This target sets two chemical demands side by side. Its exposed tryptophan, Trp14, lies with Cys15 and Phe57 in a patch that calls for nonpolar contact, while Glu13, Asp41, Glu43, Asp44, Glu53 and Glu55 surround that patch with negative charge. A binder has to satisfy both at once.

The target is a thioredoxin family protein from an unclassified Methyloversatilis, and its sequence may be only one domain of the whole. Members of this family typically carry a redox-active pair of cysteines.

Target sequence: MAKEWTVFVLCAEWCGVCRAFQPACQSFVQANPEVGLYWIDIEDEADRLGSLEVETFPTIAIARGADPVFFGPMKPDMRQIESLMNARQDKAWCSEEGGQWVRALMEAFTRSDDGKC

The starting binder was a 63-residue helical protein. Its first helix set a row of arginines against the target's acids, and its second helix, third helix and intervening loop reached toward Trp14.

Starting binder sequence: MRLSAREKLRIIRALYRLVRRLSPELRERIIEAFDRFAESGRFSDEEIDEMYREMMRILEEAA

This is the structural model for those sequences.
Amino acid sequence: MAKEWTVFVLCAEWCGVCRAFQPACQSFVQANPEVGLYWIDIEDEADRLGSLEVETFPTIAIARGADPVFFGPMKPDMRQIESLMNARQDKAWCSEEGGQWVRALMEAFTRSDDGKC
Amino acid sequence: MRLSAREKLRIIRALYRLVRRLSPELRERIIEAFDRFAESGRFSDEEIDEMYREMMRILEEAA
């Protein structure tokens, strides 16, 4: 299940913007099977997120293959995410710290469980 | 003792995680109280202060 694009949407159920955005994310995944999208409730996943603090919702992380592409707050609009994927930039649209968080999210949430049955 | 907004937000989140497991009713009350603060998904320090006070009020009323 290695997808070309991986998107993490960091949100919280107690935030109304997040609840309103979730259906758009679900529709996007249905329409775009080449994208691995992970909806991450920061309260459900607090232990796995460690010291990552999210103060603006939604916060988006995007990787292409193993490479970080974007990390930061966005408007709750899938069109901005689509634009980043379509641009196919050579450079990441995030700081080095943001890229480290994208890699951490990849490690935490996309690791294969091939050894488990 | 004075808590920063960041510290208050950490406490809000920790209490929310506990309360939602224990009481669906309190979970809903907290969510409803918080909806008026999240215009674009970002909270000012003043909004966090108010959210903290609302959380404490709801929990105290339930005690």

Each shift in binding described here was predicted, not measured, and the structures were modelled too. Whether any of these proteins truly binds is unknown. The starting binder served as the first reference; a candidate took over that role only when it was predicted to bind better.

### Candidate 1: histidine in place of Tyr16

Tyr16, in the binder's first helix, hydrogen-bonded to the target's Glu13 and packed against Glu13, Trp14 and Glu43. Swapping in histidine was predicted to leave a far weaker binder of the target, so the reference stood. The model did not settle on a trustworthy arrangement, so no new contacts could be read. Histidine's smaller, more polar ring may have been a poorer partner for Trp14.

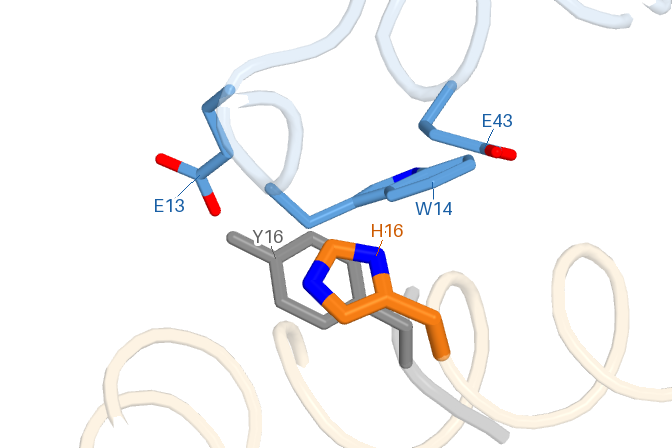
Histidine (orange) in place of the binder's Tyr16 (gray), with the target's Glu13, Trp14 and Glu43 in blue. The close-ups each come from a single predicted structure, whose polar contacts are dashed; the discussion ignores those that don't recur across predictions.

### Candidate 2: asparagine in place of Arg13

The binder's Arg13, one helical turn before Tyr16, formed a salt bridge with the target's Glu43 and packed on Trp14, Ile42 and Glu43. For the binder carrying asparagine, association with the target was predicted to be disfavored relative to the reference, which was kept. Asn13 hydrogen-bonded to Trp14 and still packed on Trp14 and Glu43. Nearby, the binder's Leu9 gained contact with Trp14, but Arg17 exchanged its salt bridge with Glu43 for a hydrogen bond to that residue's backbone. Asparagine is uncharged, so the lost ion pairing probably mattered.

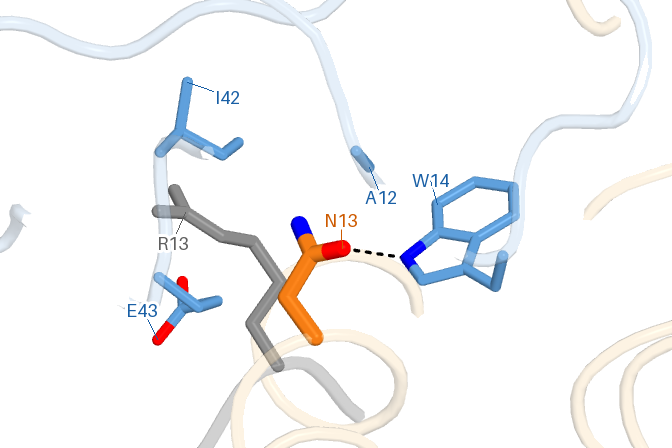
Asparagine in place of the binder's Arg13, near the target's Trp14, Ile42 and Glu43.

### Candidate 3: lysine in place of Tyr16

This substitution returned to Tyr16, the binder residue that touched the target's Glu13, Trp14 and Glu43. The lysine variant's predicted binding fell far below the reference's, and the reference was unchanged. Again the modelled complex was too uncertain to assign contacts. Lysine offered a positive charge near acids but no aromatic ring, and the charge apparently did not compensate.

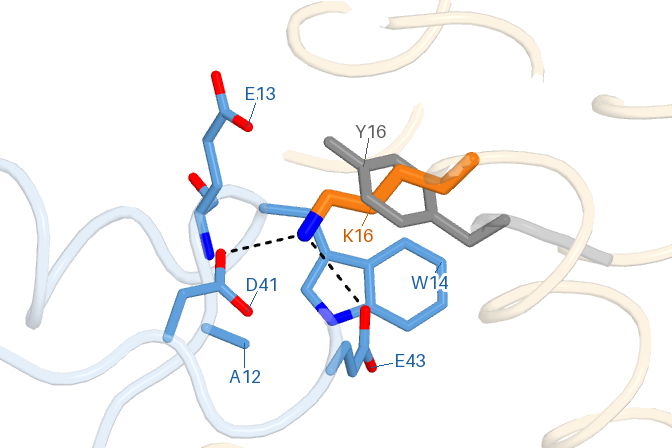
Lysine in place of the binder's Tyr16, near the target's Glu13, Trp14, Asp41 and Glu43.

### Candidate 4: glutamine in place of Met51

Met51, in the binder's third helix, packed on the target's Trp14. Glutamine at this position was predicted to hurt binding, and the reference remained in place. Gln51 held no lasting contact with the target. Elsewhere, the binder's Arg13 lost its packing on Ile42, Arg20 its salt bridge with Glu13, and Arg42 its packing on Thr56. A polar side chain was probably a poor substitute for a nonpolar one beside tryptophan.

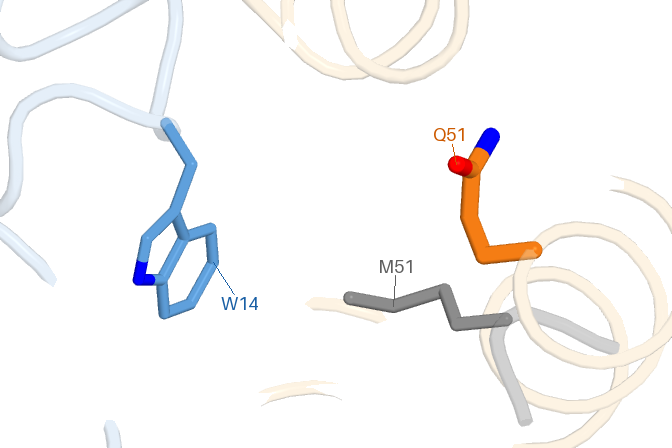
Glutamine in place of the binder's Met51, beside the target's Trp14.

### Candidate 5: alanine in place of Tyr16

Here the binder's Tyr16, with its hydrogen bond to the target's Glu13 and its packing on Glu13, Trp14 and Glu43, was cut back to a methyl group. The predicted outcome, with the reference as the point of comparison, was a large loss, and the substitution was not carried forward. No dependable placement emerged from the model. Alanine is nonpolar but small, and probably could not fill the space that tyrosine had occupied.

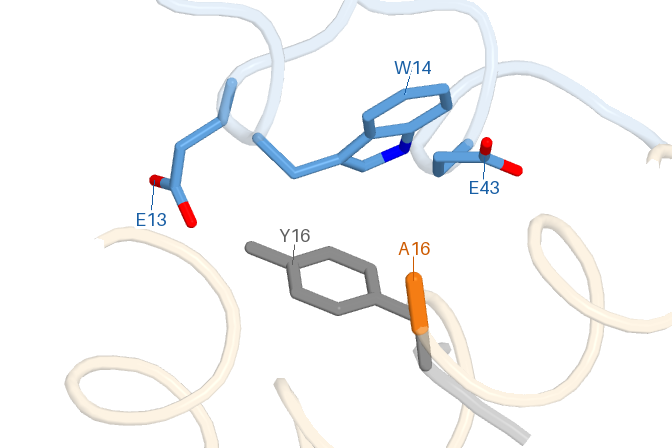
Alanine in place of the binder's Tyr16, near the target's Glu13, Trp14 and Glu43.

### Candidate 6: leucine in place of Arg27

Arg27, in the binder's second helix, formed a salt bridge with the target's Glu13. Swapping in leucine was predicted to leave a weaker binder of the target, and the reference did not change. Leu27 made no persistent contact with the target. A nonpolar side chain may simply have been out of place at this charged edge.

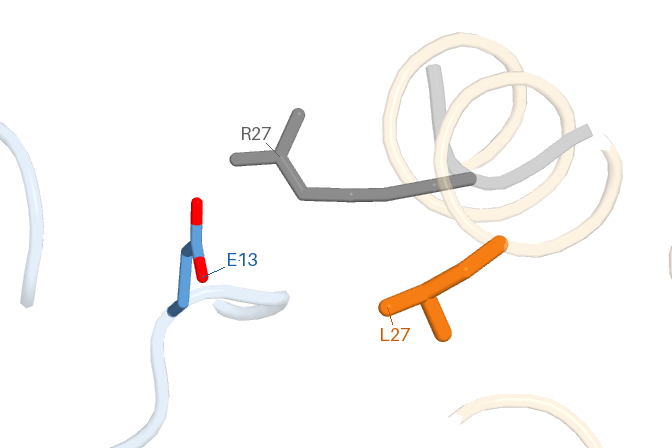
Leucine in place of the binder's Arg27, near the target's Glu13.

### Candidate 7: lysine in place of Arg10

In the first helix, the binder's Arg10 formed a salt bridge with the target's Glu53. For the binder carrying lysine, association with the target was predicted to be about on par with the reference, which was retained. Lys10 no longer held a steady contact with Glu53, yet the prediction hardly moved. Lysine kept the positive charge, which may have been enough here.

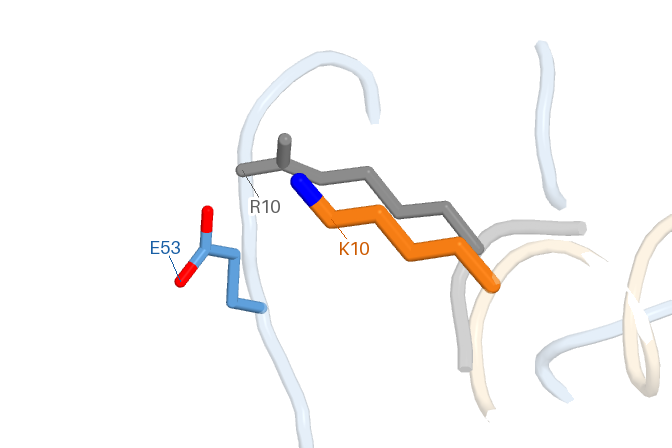
Lysine in place of the binder's Arg10, near the target's Glu53.

### Candidate 8: glycine in place of Ala38

Ala38 sat in the loop after the binder's second helix, making only slight contact with the target's Gly16 and Val17. The glycine variant's predicted binding far outperformed the reference's, so Gly38 was carried forward into a new reference. Its only remaining touch was a faint one on Val17. Glycine is smaller and more flexible than alanine, which may have eased the loop's fit, but the contacts alone do not explain so large a gain.

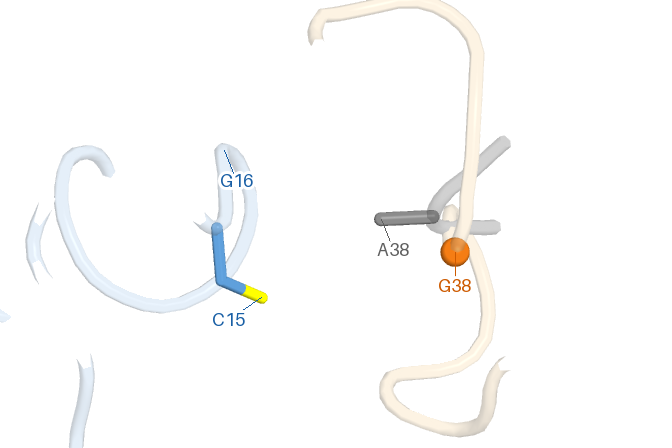
Glycine in place of the binder's Ala38, near the target's Cys15 and Gly16.

### Candidate 9: leucine in place of Phe34

With Gly38 now in the reference, the next substitution fell on Phe34, a second-helix residue of the binder that packed on the target's Trp14. Leucine here was predicted to hurt binding, and the Gly38 reference was kept. Leu34 only grazed Trp14. The binder's Arg20 gained packing on Asp44, while Arg42 lost a hydrogen bond to Thr56 and Phe43 lost contact with Cys15. Leucine is nonpolar but lacks the broad aromatic ring, a likely handicap beside Trp14.

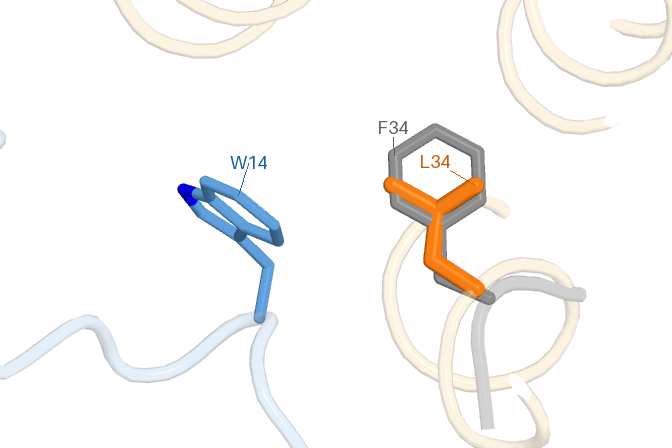
Leucine in place of the binder's Phe34, beside the target's Trp14.

### Candidate 10: proline in place of Phe43

Phe43, in the binder's loop, packed on the target's Trp14, Cys15 and Phe57. The predicted outcome for proline, measured against the reference, was a large loss, and Phe43 was retained. Pro43 made no stable contact with the target. The binder's Arg42 gained a salt bridge with Glu55 but lost its hydrogen bond to Thr56. Without phenylalanine's ring, the nonpolar contact with Trp14 and Phe57 was gone, which probably outweighed the new ion pair.

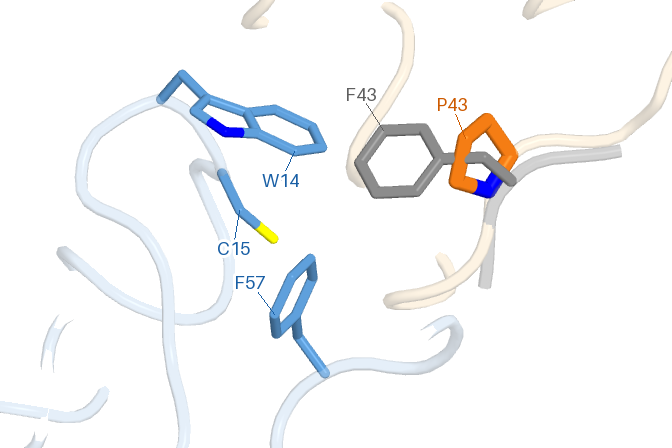
Proline in place of the binder's Phe43, near the target's Trp14, Cys15 and Phe57.

### Candidate 11: leucine in place of Phe43

The same binder residue, Phe43, was next replaced by a nonpolar side chain without a ring, at the spot facing the target's Trp14, Cys15 and Phe57. Swapping in leucine was predicted to leave a far weaker binder, so the reference stood. Leu43 still packed on Trp14 and Phe57, and its backbone hydrogen-bonded with the backbone of Glu55, but contact with Cys15 was lost. Nonpolar character alone seemed insufficient; the aromatic ring probably mattered.

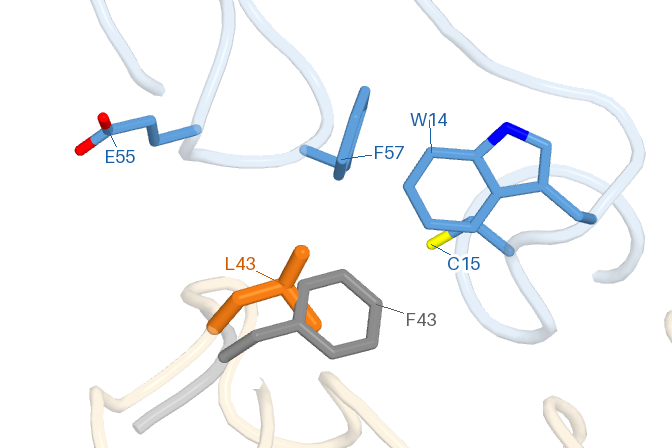
Leucine in place of the binder's Phe43, near the target's Trp14, Cys15, Glu55 and Phe57.

### Candidate 12: glutamate in place of Ile31

In the reference, Ile31 of the binder's second helix packed on the target's Glu13 and Arg19. With glutamate there, association with the target was predicted to be strongly disfavored, and the substitution was dropped. Glu31 lay close to the like-charged Glu13, although its backbone hydrogen-bonded to Arg19. The binder's Tyr16 also lost its hydrogen bond to Glu13. Repulsion between the two acids was a likely contributor.

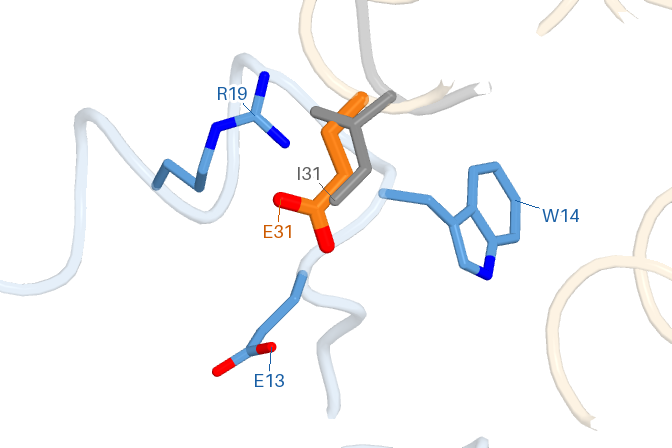
Glutamate in place of the binder's Ile31, near the target's Glu13, Trp14 and Arg19.

### Candidate 13: asparagine in place of Arg13, with Gly38 present

This repeated an earlier substitution in the newer reference, where the binder's Arg13 still paired with the target's Glu43 and packed on Trp14, Ile42 and Glu43. The asparagine variant's predicted binding fell far short of the reference's, which remained unchanged. Asn13 hydrogen-bonded to Trp14 and packed on Trp14 and Glu43, and Leu9 gained contact with Trp14. However, Arg17 lost its salt bridge with Glu43, and Ile31 its packing on Glu13. As before, the missing positive charge was the likeliest problem.

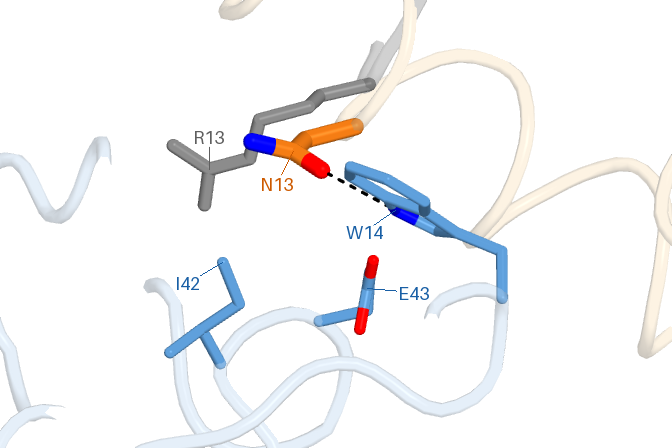
Asparagine in place of the binder's Arg13 in the Gly38 background, near the target's Trp14, Ile42 and Glu43.

### Candidate 14: serine in place of Gly38

The binder's Gly38 lightly touched the target's Val17. Serine was predicted to hurt binding, and glycine was kept. Ser38 made faint contacts with Trp14, Cys15, Gly16 and Val17, while the binder's Phe43 lost its packing on Cys15. Serine's extra bulk may have disturbed this tight spot, despite touching more residues.

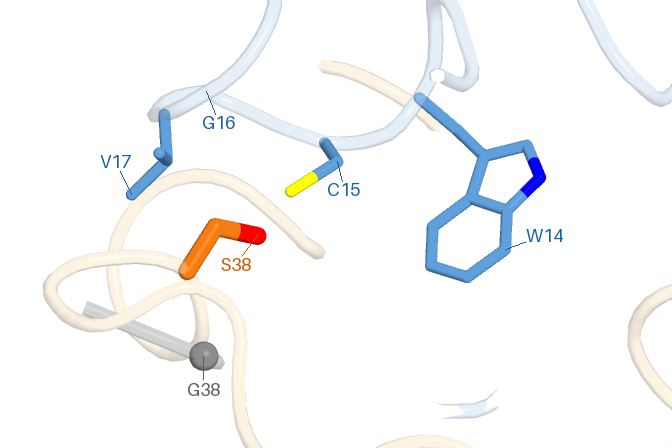
Serine in place of the binder's Gly38, near the target's Trp14, Cys15, Gly16 and Val17.

### Candidate 15: tryptophan in place of Gly41

Gly41, in the binder's loop, shared a backbone-to-backbone hydrogen bond with the target's Phe57. The predicted outcome for tryptophan was a large loss against the reference, which was retained. Trp41 packed on Pro73, Met74, Lys75 and Pro76, and the binder's Arg6 and Leu9 gained packing on Glu55. The bond to Phe57 vanished, as did Arg42's hydrogen bond to Thr56. Tryptophan's bulk probably could not be accommodated without disturbing the loop.

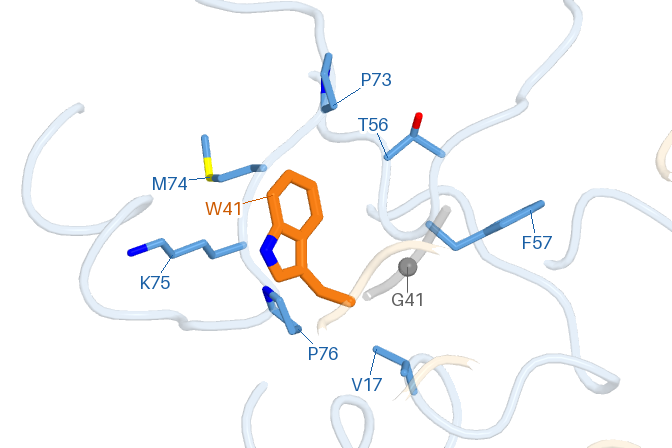
Tryptophan in place of the binder's Gly41, near the target's Phe57, Pro73, Met74, Lys75 and Pro76.

### Candidate 16: valine in place of Tyr16

The binder's Tyr16 still hydrogen-bonded to the target's Glu13 and packed on Glu13, Trp14 and Glu43. Swapping in valine was predicted to leave a weaker binder, and tyrosine stayed. Val16 packed on Trp14 alone. Valine is nonpolar but much smaller than tyrosine, so it probably replaced only part of the original contact.

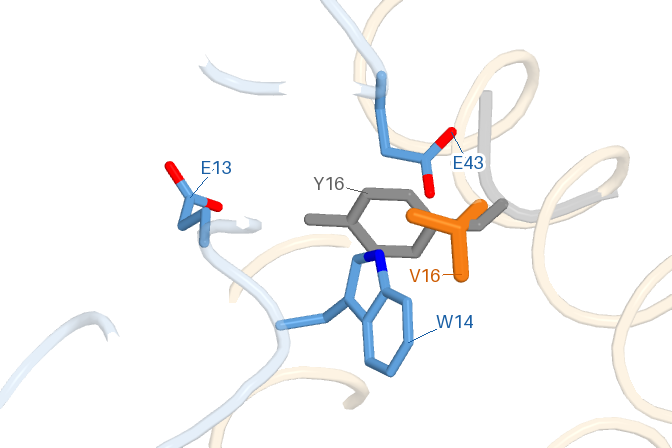
Valine in place of the binder's Tyr16, near the target's Glu13, Trp14 and Glu43.

### Candidate 17: glutamine in place of Phe43

Attention returned to the binder's Phe43 and its packing on the target's Trp14, Cys15 and Phe57. For the binder carrying glutamine, association with the target was predicted to be strongly disfavored, and the reference was unchanged. Gln43 kept only the contact with Trp14. A polar, non-aromatic side chain was probably ill suited to this nonpolar patch.

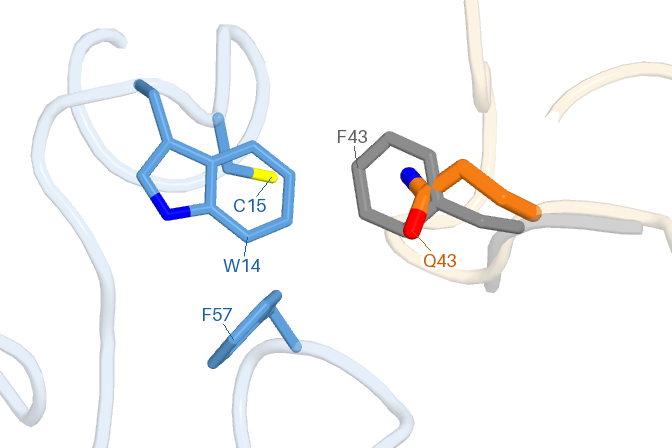
Glutamine in place of the binder's Phe43, near the target's Trp14, Cys15 and Phe57.

### Candidate 18: alanine in place of Arg17

Arg17, in the binder's first helix, formed a salt bridge with the target's Glu43 and packed against it. The alanine variant's predicted binding was far below the reference's, so arginine was kept. Ala17 scarcely reached Glu43. Alanine has neither the charge nor the length of arginine, and the lost ion pair probably cost the most.

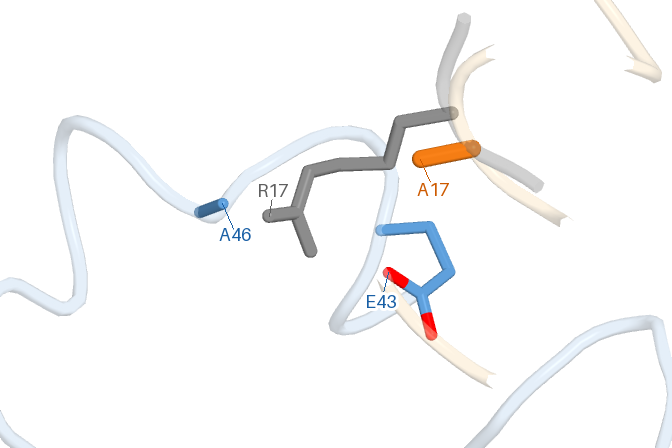
Alanine in place of the binder's Arg17, near the target's Glu43 and Ala46.

### Candidate 19: glutamate in place of Arg27

The binder's Arg27 still formed its salt bridge with the target's Glu13, and this substitution reversed its charge. Glutamate was predicted to help binding, a plain gain, and Glu27 joined Gly38 in the reference. Glu27 made only marginal contact with Glu13. The binder's Tyr16 lost both its hydrogen bond to Glu13 and its packing there, and Arg20 lost its salt bridge with the same residue. Like charges would ordinarily repel, so the contacts do not explain this improvement.

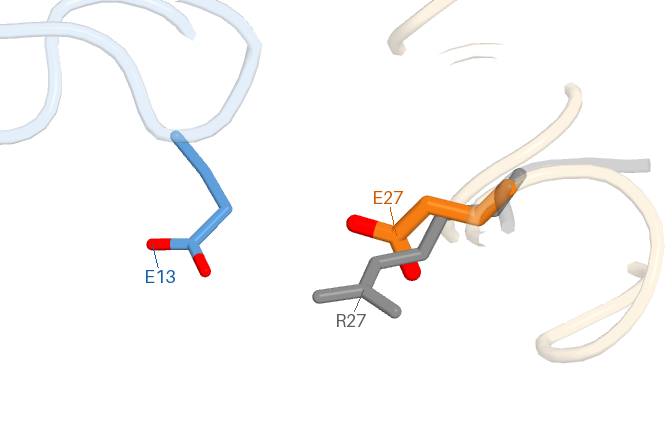
Glutamate in place of the binder's Arg27, near the target's Glu13.

### The final binder

The last reference was the overall best, differing from the starting binder by Gly38 and Glu27. It was predicted to bind far more strongly than the start, with a confidently modelled interface.

Final binder sequence: MRLSAREKLRIIRALYRLVRRLSPELEERIIEAFDRFGESGRFSDEEIDEMYREMMRILEEAA

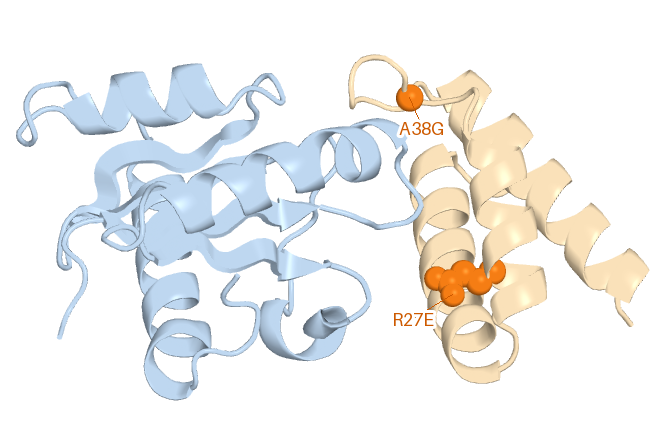
The whole final complex, with the target in pale blue, the binder in pale orange, and the side chains that differ from the start as orange spheres.

### What this target wants from a binder

The predictions favor an aromatic and nonpolar cluster around the target's Trp14. Position 43 most clearly called for phenylalanine: leucine, glutamine and proline all fared far worse. Phenylalanine at 34 was preferred to leucine, methionine at 51 to glutamine, and isoleucine at 31 to glutamate. At position 16, tyrosine surpassed histidine, lysine, alanine and valine, which argues for a large aromatic side chain rather than charge or mere greasiness.

Beside that cluster, the predictions favor arginine at 13 and 17, where both reached the target's Glu43. Position 10 was more forgiving, since lysine did about as well as arginine. Positive charge was not welcome everywhere, however: at position 27, glutamate was preferred to arginine and arginine to leucine, for reasons the contacts leave open.

In the loop, the predictions favor glycine at 38 over alanine or serine, and glycine at 41 over tryptophan, the only alternative tried there. The things to avoid are bulk at these glycines, polar replacements around Trp14, and loss of the arginines facing Glu43. A new contact was no guarantee of stronger predicted binding, and the two gains came where contacts were few.